The antibody Fv in this run covered a mostly loop-built surface of a bacterial phospholipid-binding protein of the PBP family. Its heavy chain (HC) lay across a pair of threonine-rich loops, and its light chain (LC) reached a neighbouring patch bearing histidines. All structures and binding effects described here were computed, and none were measured.

Target sequence: MLISSNGITNGKIEDCFGGRGKDFNENGVSTYSLPVTITDVPTGTVSFALVLEDKDAYPVTGGFTWIHWLAANITRTELAENESQTAHDFIQGCNSWTSIQGNNQSKELSCFYGGMAPPDQAHIYELHVYALDHLLELQTGFFLNELFRAMDGHILAQASLKGTYEKI

Starting Fv: VH: QVQLQQSGPELVRPGASVKMSCKASGYTFTSYSMHWVKQRPGQALEWIGMIRPRSGETTLNQKFRGKATLNVDKSSNTAYMQLSSLTSEDSAVYYCAREDLRLDYWGQGTTLTVSS VL: DIQMTQSPASLSASVGETVTITCRASENIKKSLTWYQQKQGKSPQLLVYNADSLAEGVPSRFSGSGSGTQFSLKINSLQPEDFGGYFCQHFDIGLVTFGGGTKLEVK

This is the structural model for those sequences.
Amino acid sequence: MLISSNGITNGKIEDCFGGRGKDFNENGVSTYSLPVTITDVPTGTVSFALVLEDKDAYPVTGGFTWIHWLAANITRTELAENESQTAHDFIQGCNSWTSIQGNNQSKELSCFYGGMAPPDQAHIYELHVYALDHLLELQTGFFLNELFRAMDGHILAQASLKGTYEKI
Amino acid sequence: QVQLQQSGPELVRPGASVKMSCKASGYTFTSYSMHWVKQRPGQALEWIGMIRPRSGETTLNQKFRGKATLNVDKSSNTAYMQLSSLTSEDSAVYYCAREDLRLDYWGQGTTLTVSS
Amino acid sequence: DIQMTQSPASLSASVGETVTITCRASENIKKSLTWYQQKQGKSPQLLVYNADSLAEGVPSRFSGSGSGTQFSLKINSLQPEDFGGYFCQHFDIGLVTFGGGTKLEVK
Repeated sequence: MLISSNGITNGKIEDCFGGRGKDFNENGVSTYSLPVTITDVPTGTVSFALVLEDKDAYPVTGGFTWIHWLAANITRTELAENESQTAHDFIQGCNSWTSIQGNNQSKELSCFYGGMAPPDQAHIYELHVYALDHLLELQTGFFLNELFRAMDGHILAQASLKGTYEKI
Repeated sequence: QVQLQQSGPELVRPGASVKMSCKASGYTFTSYSMHWVKQRPGQALEWIGMIRPRSGETTLNQKFRGKATLNVDKSSNTAYMQLSSLTSEDSAVYYCAREDLRLDYWGQGTTLTVSS
Repeated sequence: DIQMTQSPASLSASVGETVTITCRASENIKKSLTWYQQKQGKSPQLLVYNADSLAEGVPSRFSGSGSGTQFSLKINSLQPEDFGGYFCQHFDIGLVTFGGGTKLEVK
């Protein structure tokens, strides 16, 4: 299984997918989601889940990865730009802006893609995609732990894609 | 738009071999598996096997091992199936179908008639 | 190997009627079931995937349901273009399995 994104050129995430873009929610979080293409999918794949995270946030947060996007029950192999805001055919979980560290932002704003916003230096962001043998029994607003518990024993393949985004 | 164009009808004698083609257009050929399916007149669909065009890796239904051979030509975006040692039981329509999580696009079918 | 048993094998109905076709799996397949329509002399066309999700362009009078071992395809208010063949299908490890089919004929 392979993943790619037209939003990542030579290992760099384009500005529009983060804090140097133009699209923000009312709390100032970037909302314009990365496109994703999935190829060489295992036979028997029913759905995908994805996790976009920033492990380079660890020194800034005092010991936490930052979750930028959780999605599940994706039943297609291509996501266009901004589908976090525009699509209705998959479910999305809470990004880390719902946490105390993210000022407890509401699920109504934070169960979507939250764009790249490295405050100190360039960060490496990781997009993980999981091919699953069934639809997950989750609802919009799920957390990372609920996603992994639901996926356990059902992952047919996984792949990862990395991209850098410069300091805001 | 995705299209799968199969080769024309074949009339062959028992004991011969036949090779039929499925030409893909409108998508990246190497990114999706190609399946082959048999349908005898008035009967159900029967899965023959699949090929992953990027690697050439194949998976066959055990019933068709030694009967069917699957290949691709990446330069022409074409999948091939060869059937050997033909009998009247091989007279059927044969479909190719693309896998994108499900069999979403099918060729028009190739009719094979093995003469008595 | 997983067996798919489809019923009825044939069904006669009139335009405007509602019909239901069933597919039974020999093992629990969760929601991993696909339905196809095949009109006479034509190739199959995708209708429903994941048991209950309509493929693009499929009219809302079609609906799929079920999970585990029992699945149904329902066609509300039959139209003239709905007559033909219907097949269920499951992806297994190293095998693709089809149901025996249902022939829907005009009464």

Numbering runs sequentially along each chain, and residues without an HC or LC label belong to the target. Each trial was compared with the parent, the best design up to then.

The first trial changed HC Ser31 to His, HC Glu99 to Tyr and LC Lys30 to Asn. The serine had contacted Thr39 and Asp40, the glutamate had hydrogen-bonded to Thr43, and the lysine to His134 and His154. The modelled interface improved greatly, and this became the parent. HC Tyr99 lay against Thr43 and hydrogen-bonded to the backbone of Pro42, Gly44 and Thr45, while HC Arg54 gained Leu2 and Thr39. HC His31 kept only Thr39, and LC Asn30 just grazed His134. The tyrosine's reach into the loop was the likeliest benefit, though it was not isolated.

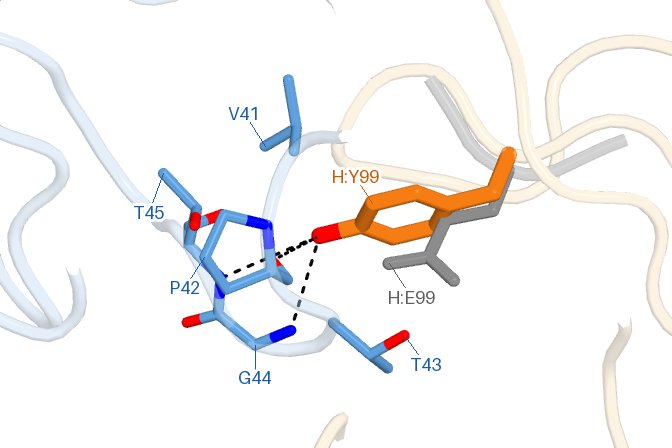
HC Glu99 to Tyr beside target Val41 to Thr45, with the old side chain gray, the new one orange and target residues blue. These views use one predicted model apiece and draw its polar contacts as dashes; the text goes by what most predictions agree on, which may be fewer bonds.

Next came HC Tyr32 to Asp, HC Tyr99 to Pro and HC Leu101 to Ile. These residues had, respectively, brushed Thr77 and Glu78, bonded to the Thr43 loop, and rested on Thr45, Phe48 and Thr75. The combination was predicted to be very harmful, and no reliable complex emerged. Proline cannot supply the tyrosine's hydrogen bonds and may also have distorted CDR-H3.

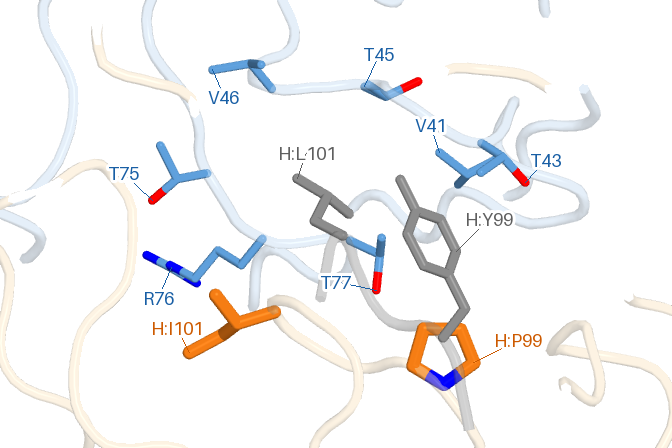
HC Leu101 to Ile and HC Tyr99 to Pro, overlaid on the parent's pose, near target Thr43, Thr45 and Thr75.

The third trial paired LC Tyr49 to Phe with LC Ile93 to Gln. The tyrosine had no lasting contact in this parent, and the isoleucine only skimmed Leu156. The edits were predicted to be helpful, and both were carried forward. LC Phe49 lightly touched Thr75 and LC Gln93 held no partner, so contacts did not explain the gain.

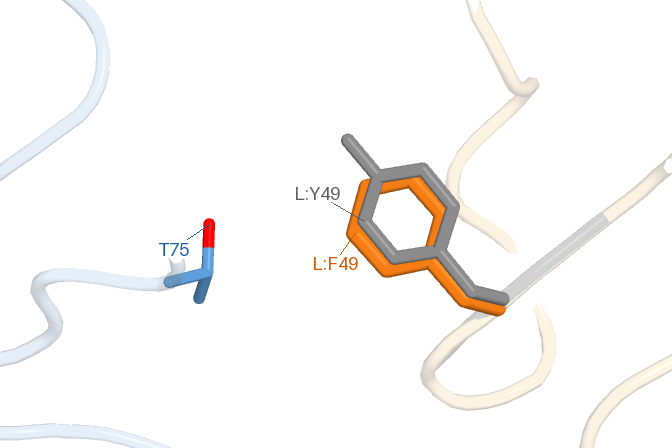
LC Tyr49 to Phe near target Thr75.

HC Leu101 to Phe was then tried with LC Phe49 to Leu. The leucine had nestled among Thr45, Phe48 and Thr75 to Thr77, with the phenylalanine at the edge of Thr75. The modelled interface deteriorated sharply, leaving the binder's placement uncertain. An aromatic ring may have been too bulky for the leucine's niche.

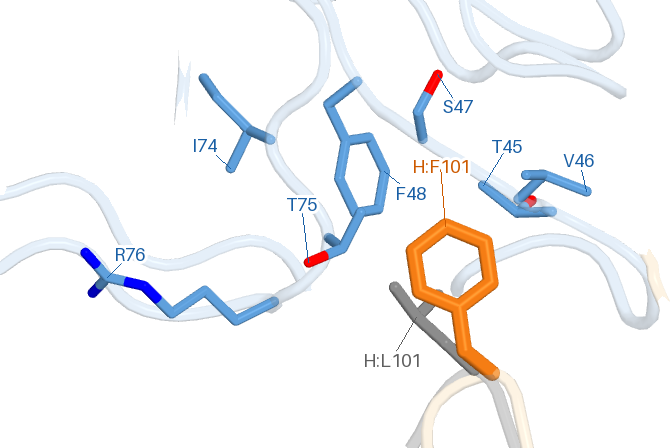
HC Leu101 to Phe, overlaid on the parent's pose, among target Thr45, Phe48, Thr75 and Arg76.

The fifth trial made HC His31 to Thr, HC His35 to Ser and HC Arg54 to His. The histidines had touched Thr39 and, faintly, Thr43, while the arginine contacted Leu2 and Thr39 and formed a salt bridge with Asp40. This set was expected to hurt badly and gave no dependable binding geometry. Histidine, shorter and mostly neutral, probably could not sustain that salt bridge.

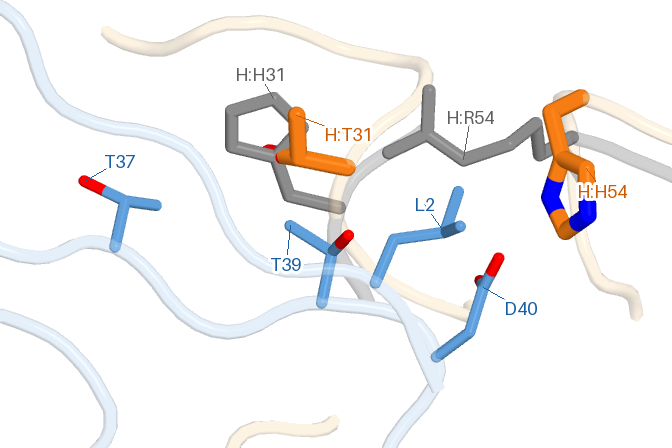
HC Arg54 to His and HC His31 to Thr near target Leu2, Thr39 and Asp40.

HC Arg54 to Ala and HC Leu101 to Ile followed, altering both the partner of Asp40 and the side chain against Phe48. Binding was predicted to weaken greatly. The alanine made no lasting contact, and the isoleucine kept Thr45, Phe48 and Thr75 but lost Arg76 and Thr77. HC Arg52 picked up a salt bridge to Asp40, which apparently could not compensate.

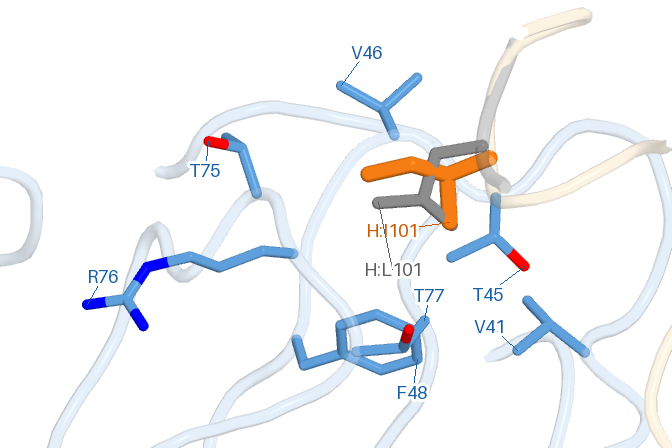
HC Leu101 to Ile among target Thr45, Phe48 and Thr75 to Thr77.

The seventh trial restored starting residues with HC His31 to Ser and HC Tyr99 to Glu, at the contacts with Thr39 and the Thr43 loop. The modelled interface deteriorated. The serine still met Thr39 and the glutamate bonded to Thr43, but the bonds to the loop backbone vanished, and HC Arg54 lost Leu2 and Thr39. A carboxylate cannot donate hydrogen bonds as a tyrosine hydroxyl can, which may have mattered.

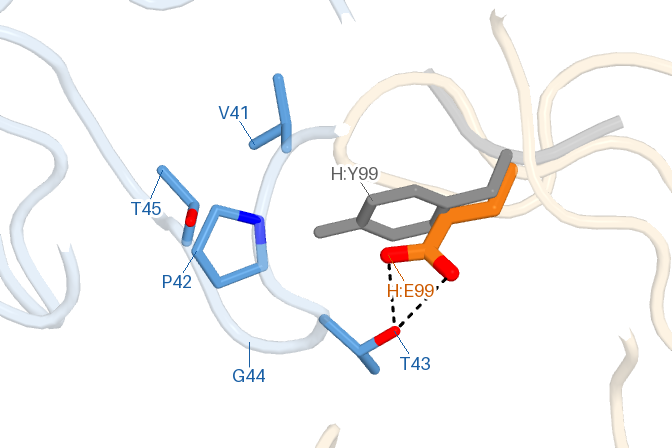
HC Tyr99 to Glu beside target Val41 to Thr45.

HC Tyr99 to Trp was combined with HC Asp100 to Gly, replacing the hydrogen-bond partners of the Thr43 loop and of Thr77. The pair was predicted to be severely harmful, and the complex could not be modelled with confidence. Losing both polar groups while making CDR-H3 more flexible was a plausible cause.

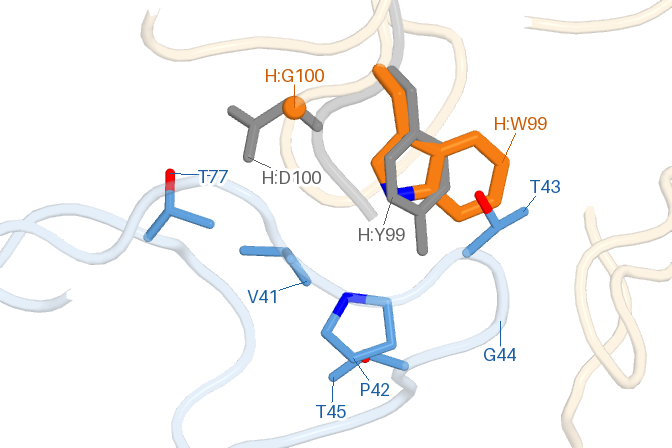
HC Tyr99 to Trp and HC Asp100 to Gly, overlaid on the parent's pose, near target Val41 to Thr45 and Thr77.

In the ninth trial, HC Tyr99 to Glu at the Thr43 loop came with LC Asn30 to Arg, where the asparagine had grazed His134. These edits were expected to hurt. The arginine settled against His134, but the glutamate again held only Thr43, reinforcing the inference that the backbone bonds were valuable.

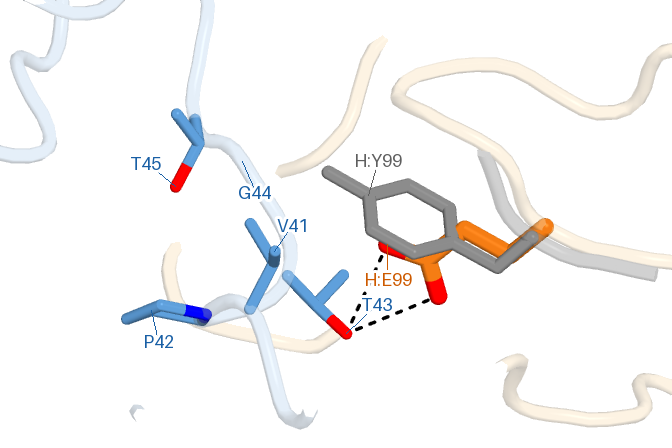
HC Tyr99 to Glu with target Pro42, Thr43, Gly44 and Thr45.

LC Asn30 to Ile and LC Ser53 to Asn altered a marginal neighbour of His134 and a residue with no regular partner. The change was predicted to weaken binding. The isoleucine leaned on His134 and LC Asn53 stayed clear of the target, leaving no evident reason for the loss.

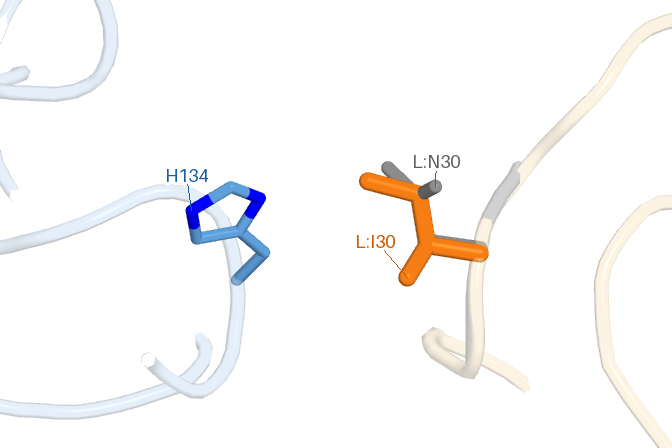
LC Asn30 to Ile beside target His134.

The eleventh trial made HC Tyr32 to Leu, HC Arg52 to Asp and HC Arg54 to Tyr. The tyrosine had bonded to Glu78, and the arginines flanked Asp40, with HC Arg52 also bonding to the Val41 backbone. The modelled interface deteriorated severely, with no trustworthy arrangement of the partners. Removing both positive charges and placing a carboxylate near Asp40 probably turned attraction into repulsion.

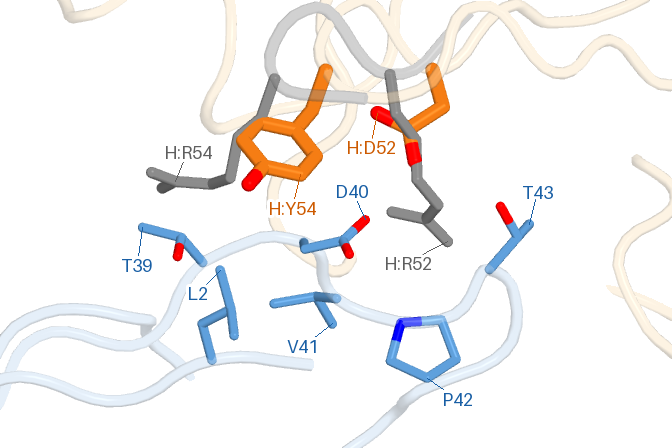
HC Arg54 to Tyr and HC Arg52 to Asp near target Thr39, Asp40 and Val41.

Then came HC Thr30 to Ile, HC Leu101 to Trp and LC Phe91 to Asp. The threonine had brushed Asp40, the leucine sat against Phe48 and its neighbours, and the phenylalanine covered Thr43 and Gly44. Together they were expected to hurt greatly, and the binder could not be placed reliably. Tryptophan may have overfilled the niche, while aspartate put a charge where a ring had lain.

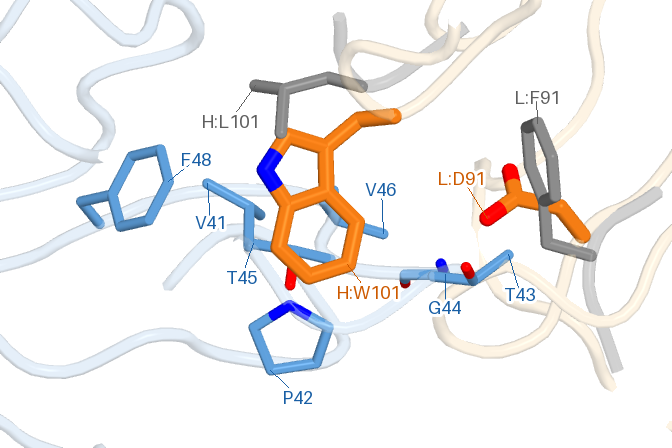
HC Leu101 to Trp and LC Phe91 to Asp, overlaid on the parent's pose, near target Thr43, Gly44, Thr45 and Phe48.

The thirteenth trial joined HC Tyr99 to Asp, at the Thr43 loop, with LC Asn50 to His, whose asparagine had lightly touched Val46, Thr75 and Leu135. A large weakening of binding was predicted. The histidine bonded to the Val46 backbone and met Thr75, but the aspartate, probably too short, lost hold of the loop. LC Phe91 also slipped off Thr43.

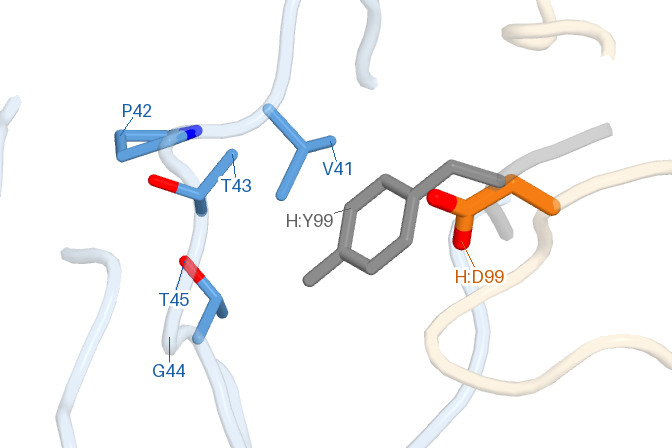
HC Tyr99 to Asp beside target Val41 to Thr45.

HC Arg52 to Lys, HC Asp100 to Asn and LC Asn50 to Tyr replaced the hydrogen-bond partners of Val41 and Thr77 and the light contact near Val46. They were predicted to be very harmful. The tyrosine lay against Val46 and bonded to the Leu135 backbone, yet the lysine and asparagine only grazed Asp40 and Thr77. Even these conservative HC edits seemed to miss the geometry that the original bonds needed.

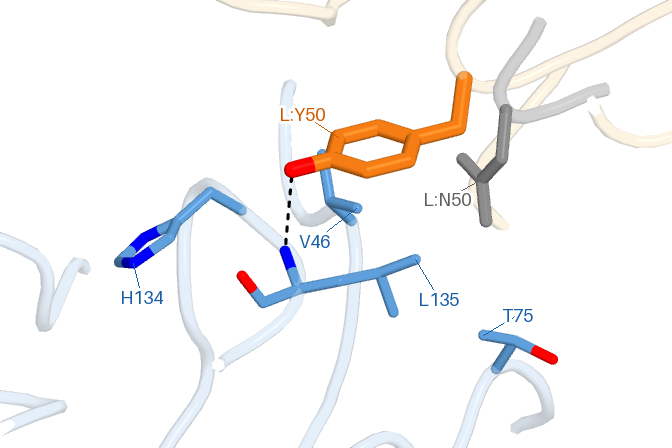
LC Asn50 to Tyr among target Val46, Thr75, His134 and Leu135.

The fifteenth trial took HC Thr30 to Met, at the fringe of Asp40, and HC Tyr99 to Trp, at the Thr43 loop. The modelled interface deteriorated markedly. The methionine found no partner, and the tryptophan rested on Val41 and Thr43 without bonding to the backbone, while HC Leu101 lost Arg76 and Thr77. Aromatic bulk apparently did not substitute for a well-placed hydroxyl.

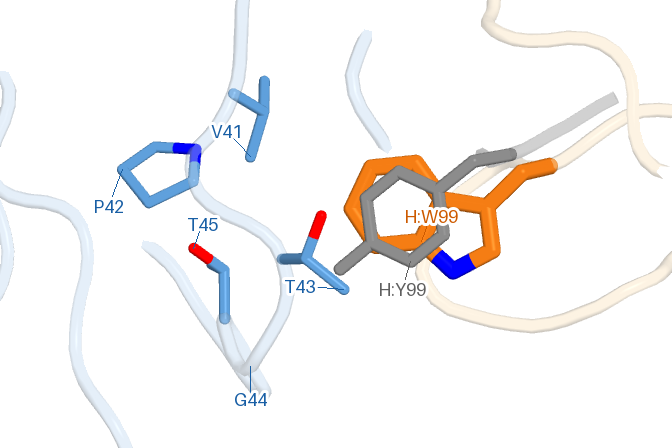
HC Tyr99 to Trp beside target Val41 to Thr45.

LC Asn50 to Val was tried with LC Gly94 to Tyr. The asparagine had skirted Val46, Thr75 and Leu135, and the glycine had brushed Thr43. The pair was predicted to strengthen binding and was kept. The valine sat against Thr75, whereas the tyrosine made no lasting contact and LC Phe91 lost Gly44. LC Asn30 now met His134 and bonded to the Leu135 backbone, and LC Lys31 reached Leu135, suggesting that the light chain had seated more closely.

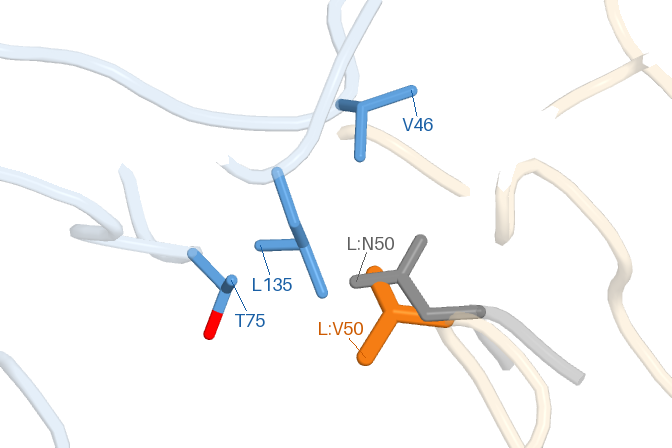
LC Asn50 to Val near target Val46, Thr75 and Leu135.

That design was the best overall, with a confidently modelled interface and far stronger predicted binding than the start. It carried HC His31 and Tyr99, and LC Asn30, Phe49, Val50, Gln93 and Tyr94.

Final Fv: VH: QVQLQQSGPELVRPGASVKMSCKASGYTFTHYSMHWVKQRPGQALEWIGMIRPRSGETTLNQKFRGKATLNVDKSSNTAYMQLSSLTSEDSAVYYCARYDLRLDYWGQGTTLTVSS VL: DIQMTQSPASLSASVGETVTITCRASENINKSLTWYQQKQGKSPQLLVFVADSLAEGVPSRFSGSGSGTQFSLKINSLQPEDFGGYFCQHFDQYLVTFGGGTKLEVK

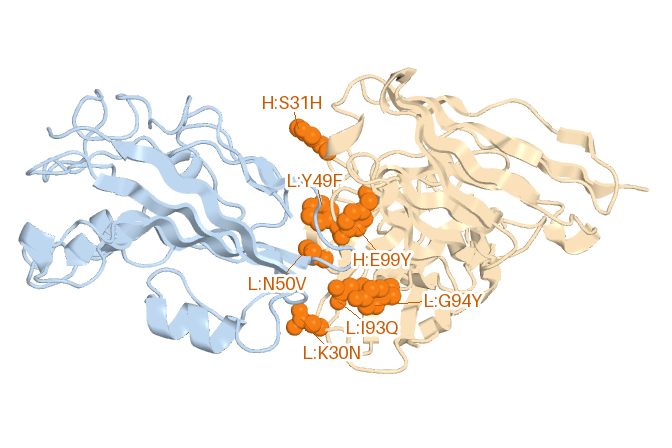
The whole final complex, with the target pale blue, the binder pale orange and side chains differing from the start as orange spheres.

For this target, the predictions favored tyrosine at HC 99, long enough to hydrogen-bond to the backbone around Thr43, with LC Phe91 against the same loop. They favored arginines at HC 52 and 54 for Val41 and Asp40, aspartate at HC 100 for Thr77, and leucine at HC 101 between Thr45, Phe48 and Thr75. HC Arg102, never varied, also bonded to the Thr75 backbone. At the rim, a compact nonpolar residue at LC 50 and asparagine at LC 30 suited Thr75 and the His134–Leu135 patch. Because edits always came in groups, these individual preferences remain inferences. The predictions argued against acids, proline or tryptophan at HC 99, aromatics or isoleucine at HC 101, removing positive charge near Asp40, and trading central hydrogen bonds for extra contact at the edge.